User: The target is the thiosulfate sulfurtransferase GlpE from Gammaproteobacteria. Where does this 67-residue minibinder sit on it?

Target: METFTEITPEQAFELVENEGGTLCDIRDARRYAYSHAQEAFHLTNESYGHLLDEVDYDEPLIIMCYHGVSSRNTAQFLVEQGFEQVYSVKGGFDGWVHAGLPIETAY

Starting binder: NSGLSLPERAAAVRARIAEIRKERSGLTRRSLLRQVQREEPEAVVLLFRQHMEALAKASGSPSPPND

Here is the predicted structure of the unmutated complex.
Amino acid sequence: METFTEITPEQAFELVENEGGTLCDIRDARRYAYSHAQEAFHLTNESYGHLLDEVDYDEPLIIMCYHGVSSRNTAQFLVEQGFEQVYSVKGGFDGWVHAGLPIETAY
Amino acid sequence: NSGLSLPERAAAVRARIAEIRKERSGLTRRSLLRQVQREEPEAVVLLFRQHMEALAKASGSPSPPND
Repeated sequence: METFTEITPEQAFELVENEGGTLCDIRDARRYAYSHAQEAFHLTNESYGHLLDEVDYDEPLIIMCYHGVSSRNTAQFLVEQGFEQVYSVKGGFDGWVHAGLPIETAY
Repeated sequence: NSGLSLPERAAAVRARIAEIRKERSGLTRRSLLRQVQREEPEAVVLLFRQHMEALAKASGSPSPPND
């Protein structure tokens, strides 16, 4: 009951586009700045408070790292904070790029 | 909280959350966290920081788990 769901990059994109989901990227600042999924919110120690102010606990919250490993742990942490719809992206940003989904780049 | 470690400070935040829940069992999760945030604006960030530190340590890498 109180756990996250693993989803594909395509499912994550659908949640963001159609269900008001917030896509969060937990990668370090250098990697995020260089390239990240379109509209991904960079979730850091400094931005976490802002996330809590902007996202209702019943809205979809999607967590992405680079390969889909660490994002599972952060998704579970957020479930424990009371978020009701928490997802982790299988394959992470790497999978997102290989799926051909939209990205933002510094170049 | 001079002299307290991050785990000790985080434990204090979790204890406060438990107190509020006992006093007001009908609070929504949002209201509970907002009350904690009003009492100490950085409290909820401490929990996330502890999580992120644990995540980095578990990766066994001196850099973030982004590789």

Reply: It covers target helices bearing Y48, L52 and F77, and loops bearing D28, N45 and Y57, using its second and third helices and its tail. All structures and outcomes here are computed, not measured.

User: The first variant is L47F+L55P+D67Y. What happens?

Reply: In helix 3, L47 touches target F77, and L55 target S70 and N73; the tail's D67 grazes target Y66 and H67. Computed binding drops sharply, leaving no reliable pose. Proline may disrupt the helix, but its effect isn't isolated.

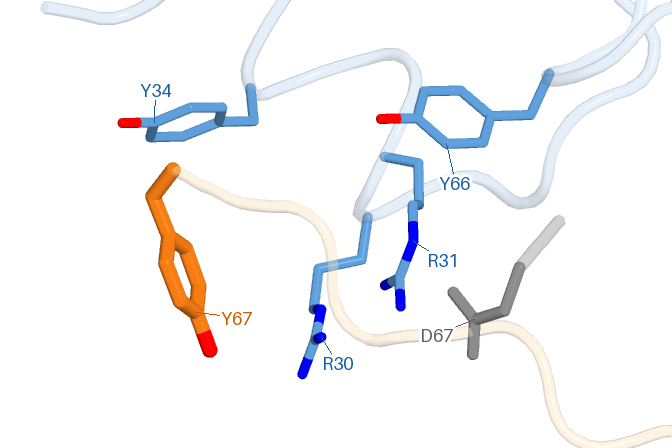
D67Y overlaid on the earlier pose, with the old side chain gray, the new orange, and target R31, Y34 and Y66 blue. In every panel, a dashed line is a polar contact in that particular model; the description keeps to bonds found in a majority of the models.

User: And N66Q, in the tail?

Reply: N66 hydrogen-bonds to target D28 and touches target R31. Computed binding holds steady. Glutamine merely rests against target D28, so the hydrogen bond seems dispensable.

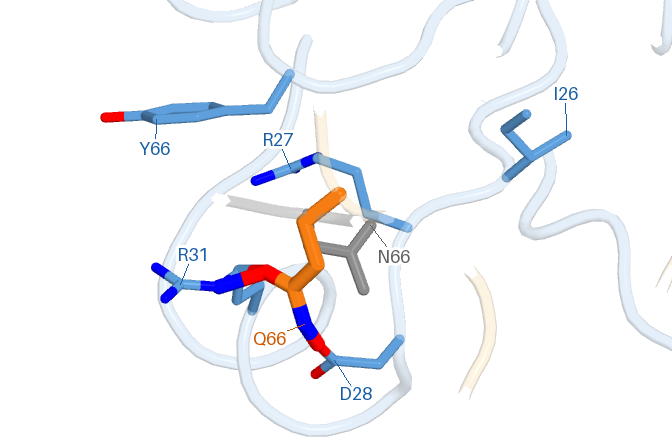
N66Q beside target D28, R31 and Y66.

User: What about H51L, in helix 3?

Reply: H51 lies against target N73, T74 and F77, hydrogen-bonding to the threonine. The modelled interaction weakens. Leucine still touches target T74 and F77 but cannot make that bond, which probably explains the cost.

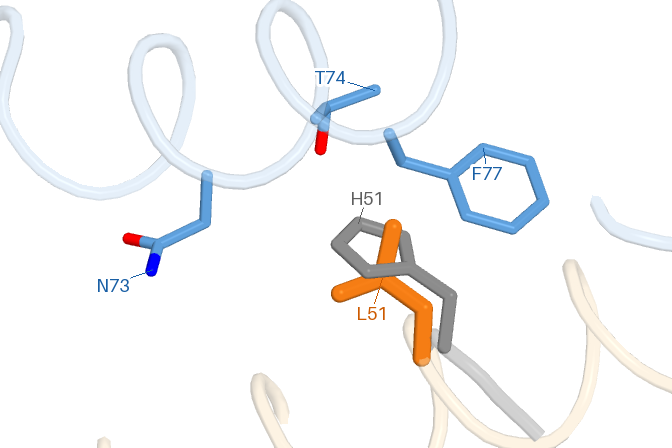
H51L beside target N73, T74 and F77.

User: How does V45G+F48W+D67E fare?

Reply: In helix 3, V45 grazes target N45, Y48 and G49, while F48 nestles among target L43, T44, N45, Y48 and F77. D67 brushes target Y66 and H67. Computed binding goes down, and the pose becomes uncertain. Tryptophan may be too bulky, or glycine may loosen the helix.

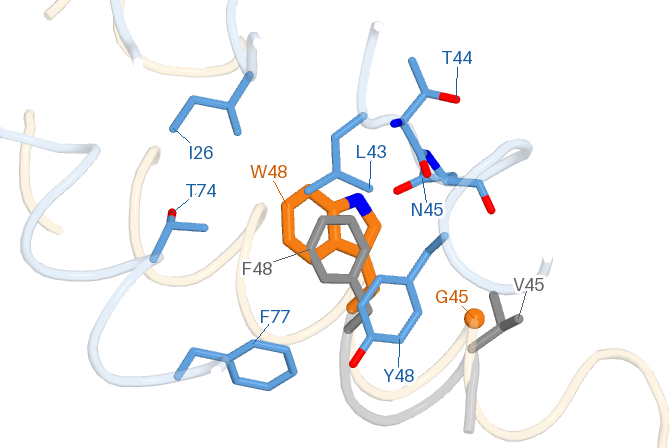
V45G+F48W near target L43, N45, Y48 and F77.

User: And L33V+L47Q+F48V?

Reply: L33, in helix 2, touches target Y57 and Q81; L47 and F48 both meet target F77. The modelled interaction gets much weaker, with no dependable placement. Shrinking two hydrophobic side chains and making another polar plausibly strips away too much packing.

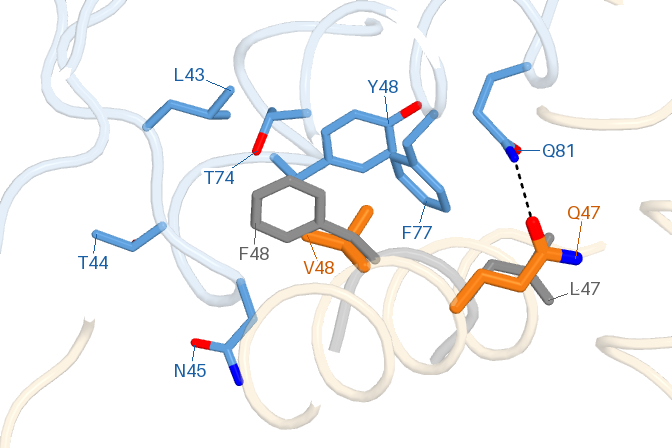
L47Q+F48V near target Y48, F77 and Q81.

User: What does L33W do?

Reply: It replaces the leucine against target Y57 and Q81. Computed binding rises greatly, making this the incumbent, the design that edits now build on. Tryptophan keeps both contacts, reaches target G82 and adds a backbone hydrogen bond to target Y57. Binder R30 switches its salt bridge from target D56 to D58. The broad ring may seat the helix better.

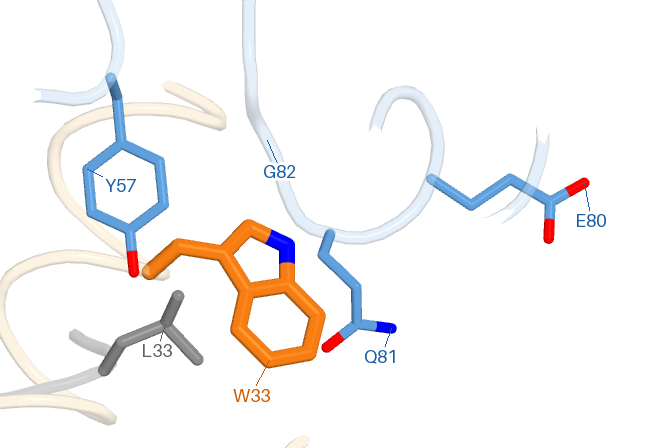
L33W beside target Y57, Q81 and G82.

User: From there, W33L+Q37R+D67V?

Reply: W33 has the contacts just described, Q37 in helix 2 hydrogen-bonds to target Y57 and the L52 backbone, and D67 has no stable partner. The modelled interaction gets much stronger, so this becomes the incumbent, with leucine restored.

L33 touches target Y57 and G82, and R37 forms a salt bridge with target D53. V67 meets target V69 and makes a backbone hydrogen bond to target S70. Helix 1 also engages, I17 with target Q81 and R21 with target V79 and E80. Charge pairing and a hydrophobic tail end could both contribute.

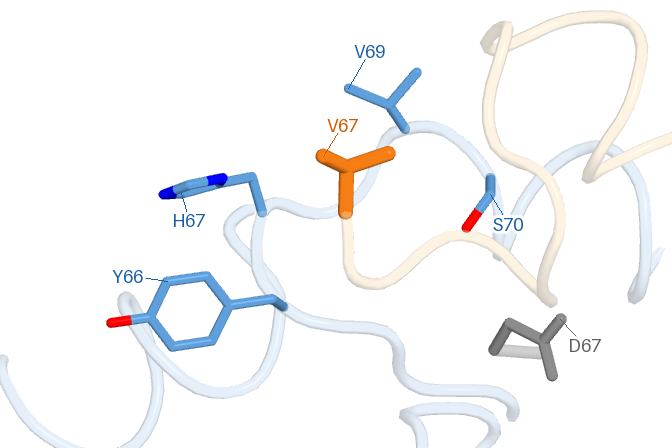
D67V near target V69 and S70, with the old binder overlaid on the new pose.

User: What about R37H+R49A+L55I?

Reply: R37 meets target L52 and D53, R49 in helix 3 touches target N45, and L55 touches target S70 and N73. Computed binding falls steeply. H37 offers target D53 a hydrogen bond in place of the salt bridge, A49 hardly reaches target N45, I55 loses target S70, and the helix 1 contacts go. Any of these losses could matter.

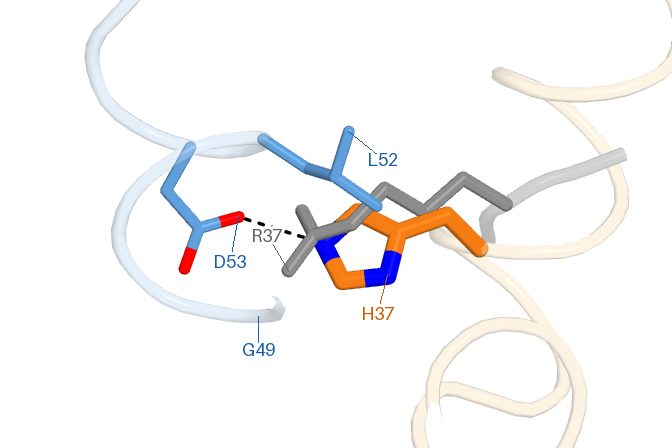
R37H beside target G49, L52 and D53.

User: And L33H?

Reply: The incumbent's L33 rests on target Y57 and G82. The modelled interaction becomes far weaker. Histidine touches target L52, Y57 and Q81 and hydrogen-bonds to the tyrosine, but binder I17 and R21 lose their contacts. A small polar ring may suit this patch less than leucine or tryptophan does.

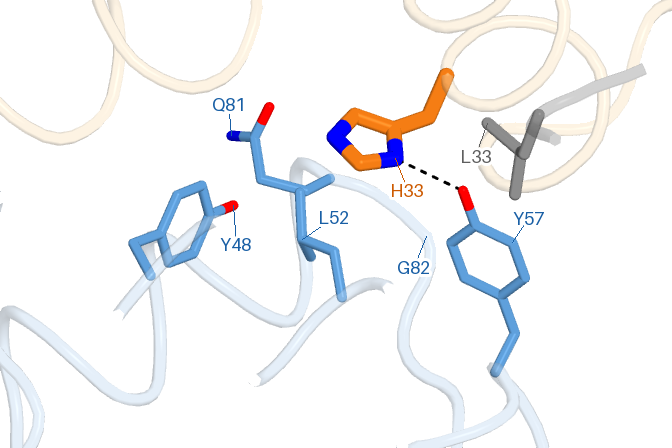
L33H beside target L52, Y57 and Q81.

User: What comes of I17F+R30E+R49E?

Reply: I17 touches target Q81, and R49 target N45. R30, in helix 2, lies against target Y57 and D58 and pairs with target E84. Computed binding is essentially unchanged, so the incumbent stays. F17 and E49 keep their partners, while E30 loses the salt bridge and sits near the like-charged target D56. A new hydrogen bond from binder R37 to target Y57 may compensate.

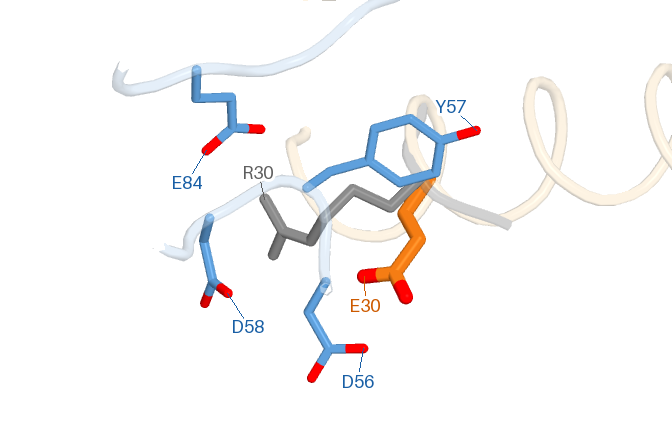
R30E near target D56, Y57, D58 and E84.

User: How about N66V?

Reply: N66 now hydrogen-bonds to target D28 and the Y66 backbone, and touches target R31. The modelled interaction stays about level. Valine finds no lasting contact, and binder V67 loses its bond to target S70, suggesting these tail bonds add little.

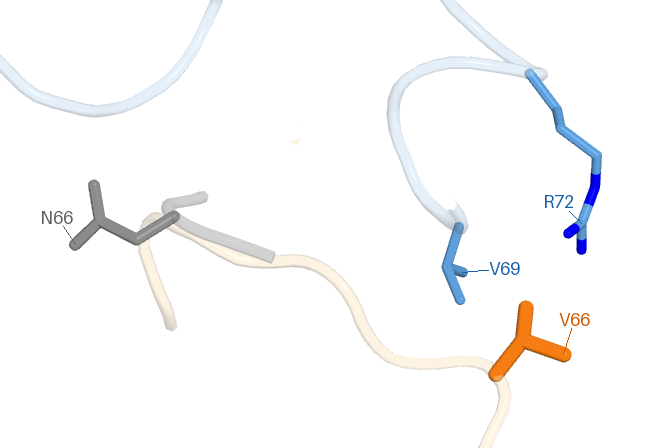
N66V near target V69 and R72, with the old binder overlaid on the new pose.

User: And V67L?

Reply: V67 contacts target V69 and S70. There is little change in computed binding. Leucine only skims target Y66, and binder N66 loses its hydrogen bonds, so the tail's exact placement again seems unimportant.

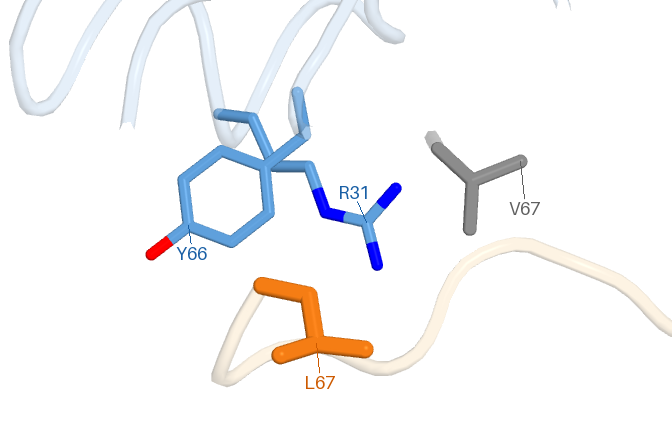
V67L near target R31 and Y66, with the old binder overlaid on the new pose.

User: What does R29Q do, in helix 2?

Reply: R29 forms a salt bridge with target E84. Computed binding goes down a long way. Glutamine touches target Q81 instead, and the helix 1 contacts disappear. The positive charge may anchor this edge of the interface.

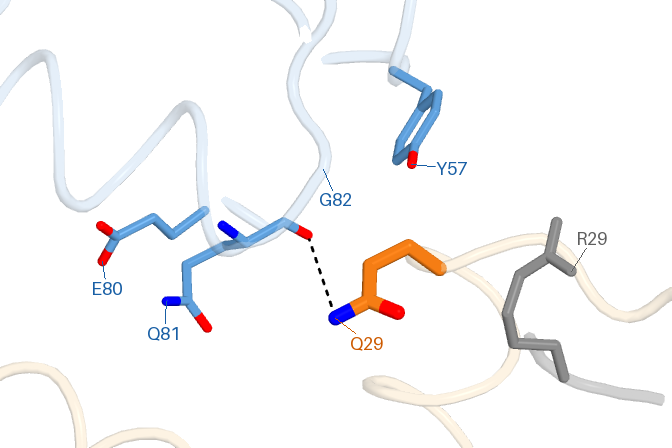
R29Q near target E80, Q81 and G82, with the old binder overlaid on the new pose.

User: And R49K?

Reply: R49 leans on target N45. The modelled interaction is about as strong as before. Lysine, also long and positive, keeps that contact, which is probably enough.

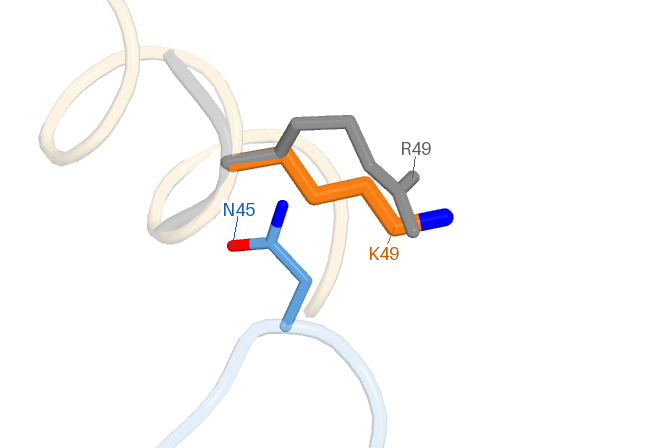
R49K beside target N45.

User: What about I17T?

Reply: I17 sits against target Q81. Computed binding hardly moves. Threonine keeps the contact, as phenylalanine does, so this position appears tolerant.

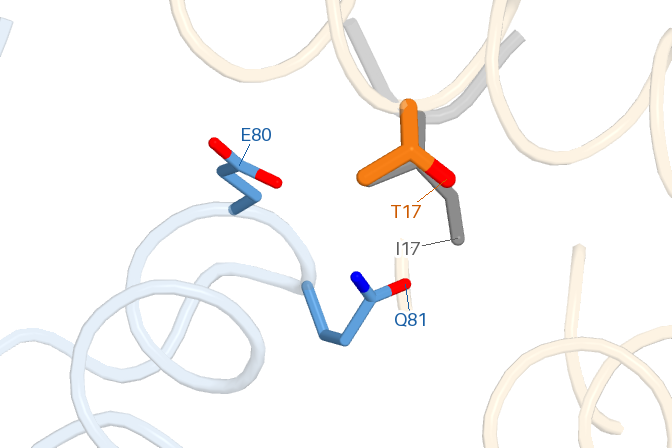
I17T beside target E80 and Q81.

User: And V67N?

Reply: V67 touches target V69, its backbone bonding to target S70. The modelled interaction weakens greatly. Asparagine makes no stable contact. Leucine also loses those partners without penalty, so contacts alone don't explain this; hydrophobic character may be what counts.

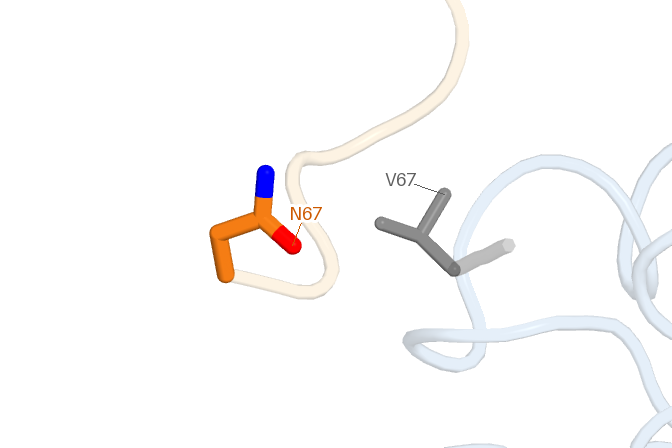
V67N with the old binder overlaid on the new pose and no target residue close enough to draw.

User: Which design is best overall?

Reply: The incumbent, which differs from the start by Q37R+D67V and has far stronger predicted binding, with a confidently modelled interface.

Final binder: NSGLSLPERAAAVRARIAEIRKERSGLTRRSLLRQVRREEPEAVVLLFRQHMEALAKASGSPSPPNV

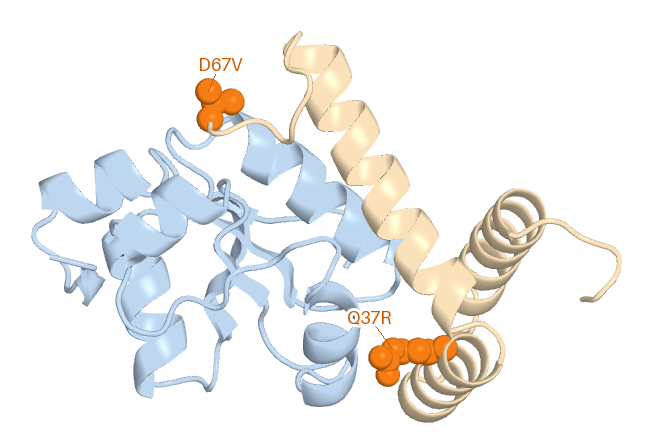
The final complex, with the target pale blue, the binder pale orange and the Q37R+D67V side chains as orange spheres.

User: So what does this target want from a binder?

Reply: The predictions favor positive charge along helix 2, facing the target's acidic residues: R29 for target E84 and probably R37 for target D53. Binder position 33 suits leucine or tryptophan against target Y57. In helix 3, they favor H51 bonding to target T74, and keeping hydrophobic L47, F48 and L55 along the target surface from F77 to S70, though those three are changed only in combinations. At the tail's end they prefer valine or leucine. Binder positions 17, 49 and 66 look tolerant.

The single edits to avoid are R29Q, L33H, H51L and V67N. Less certainly, the predictions also disfavor resizing F48 or putting proline or glycine into helix 3.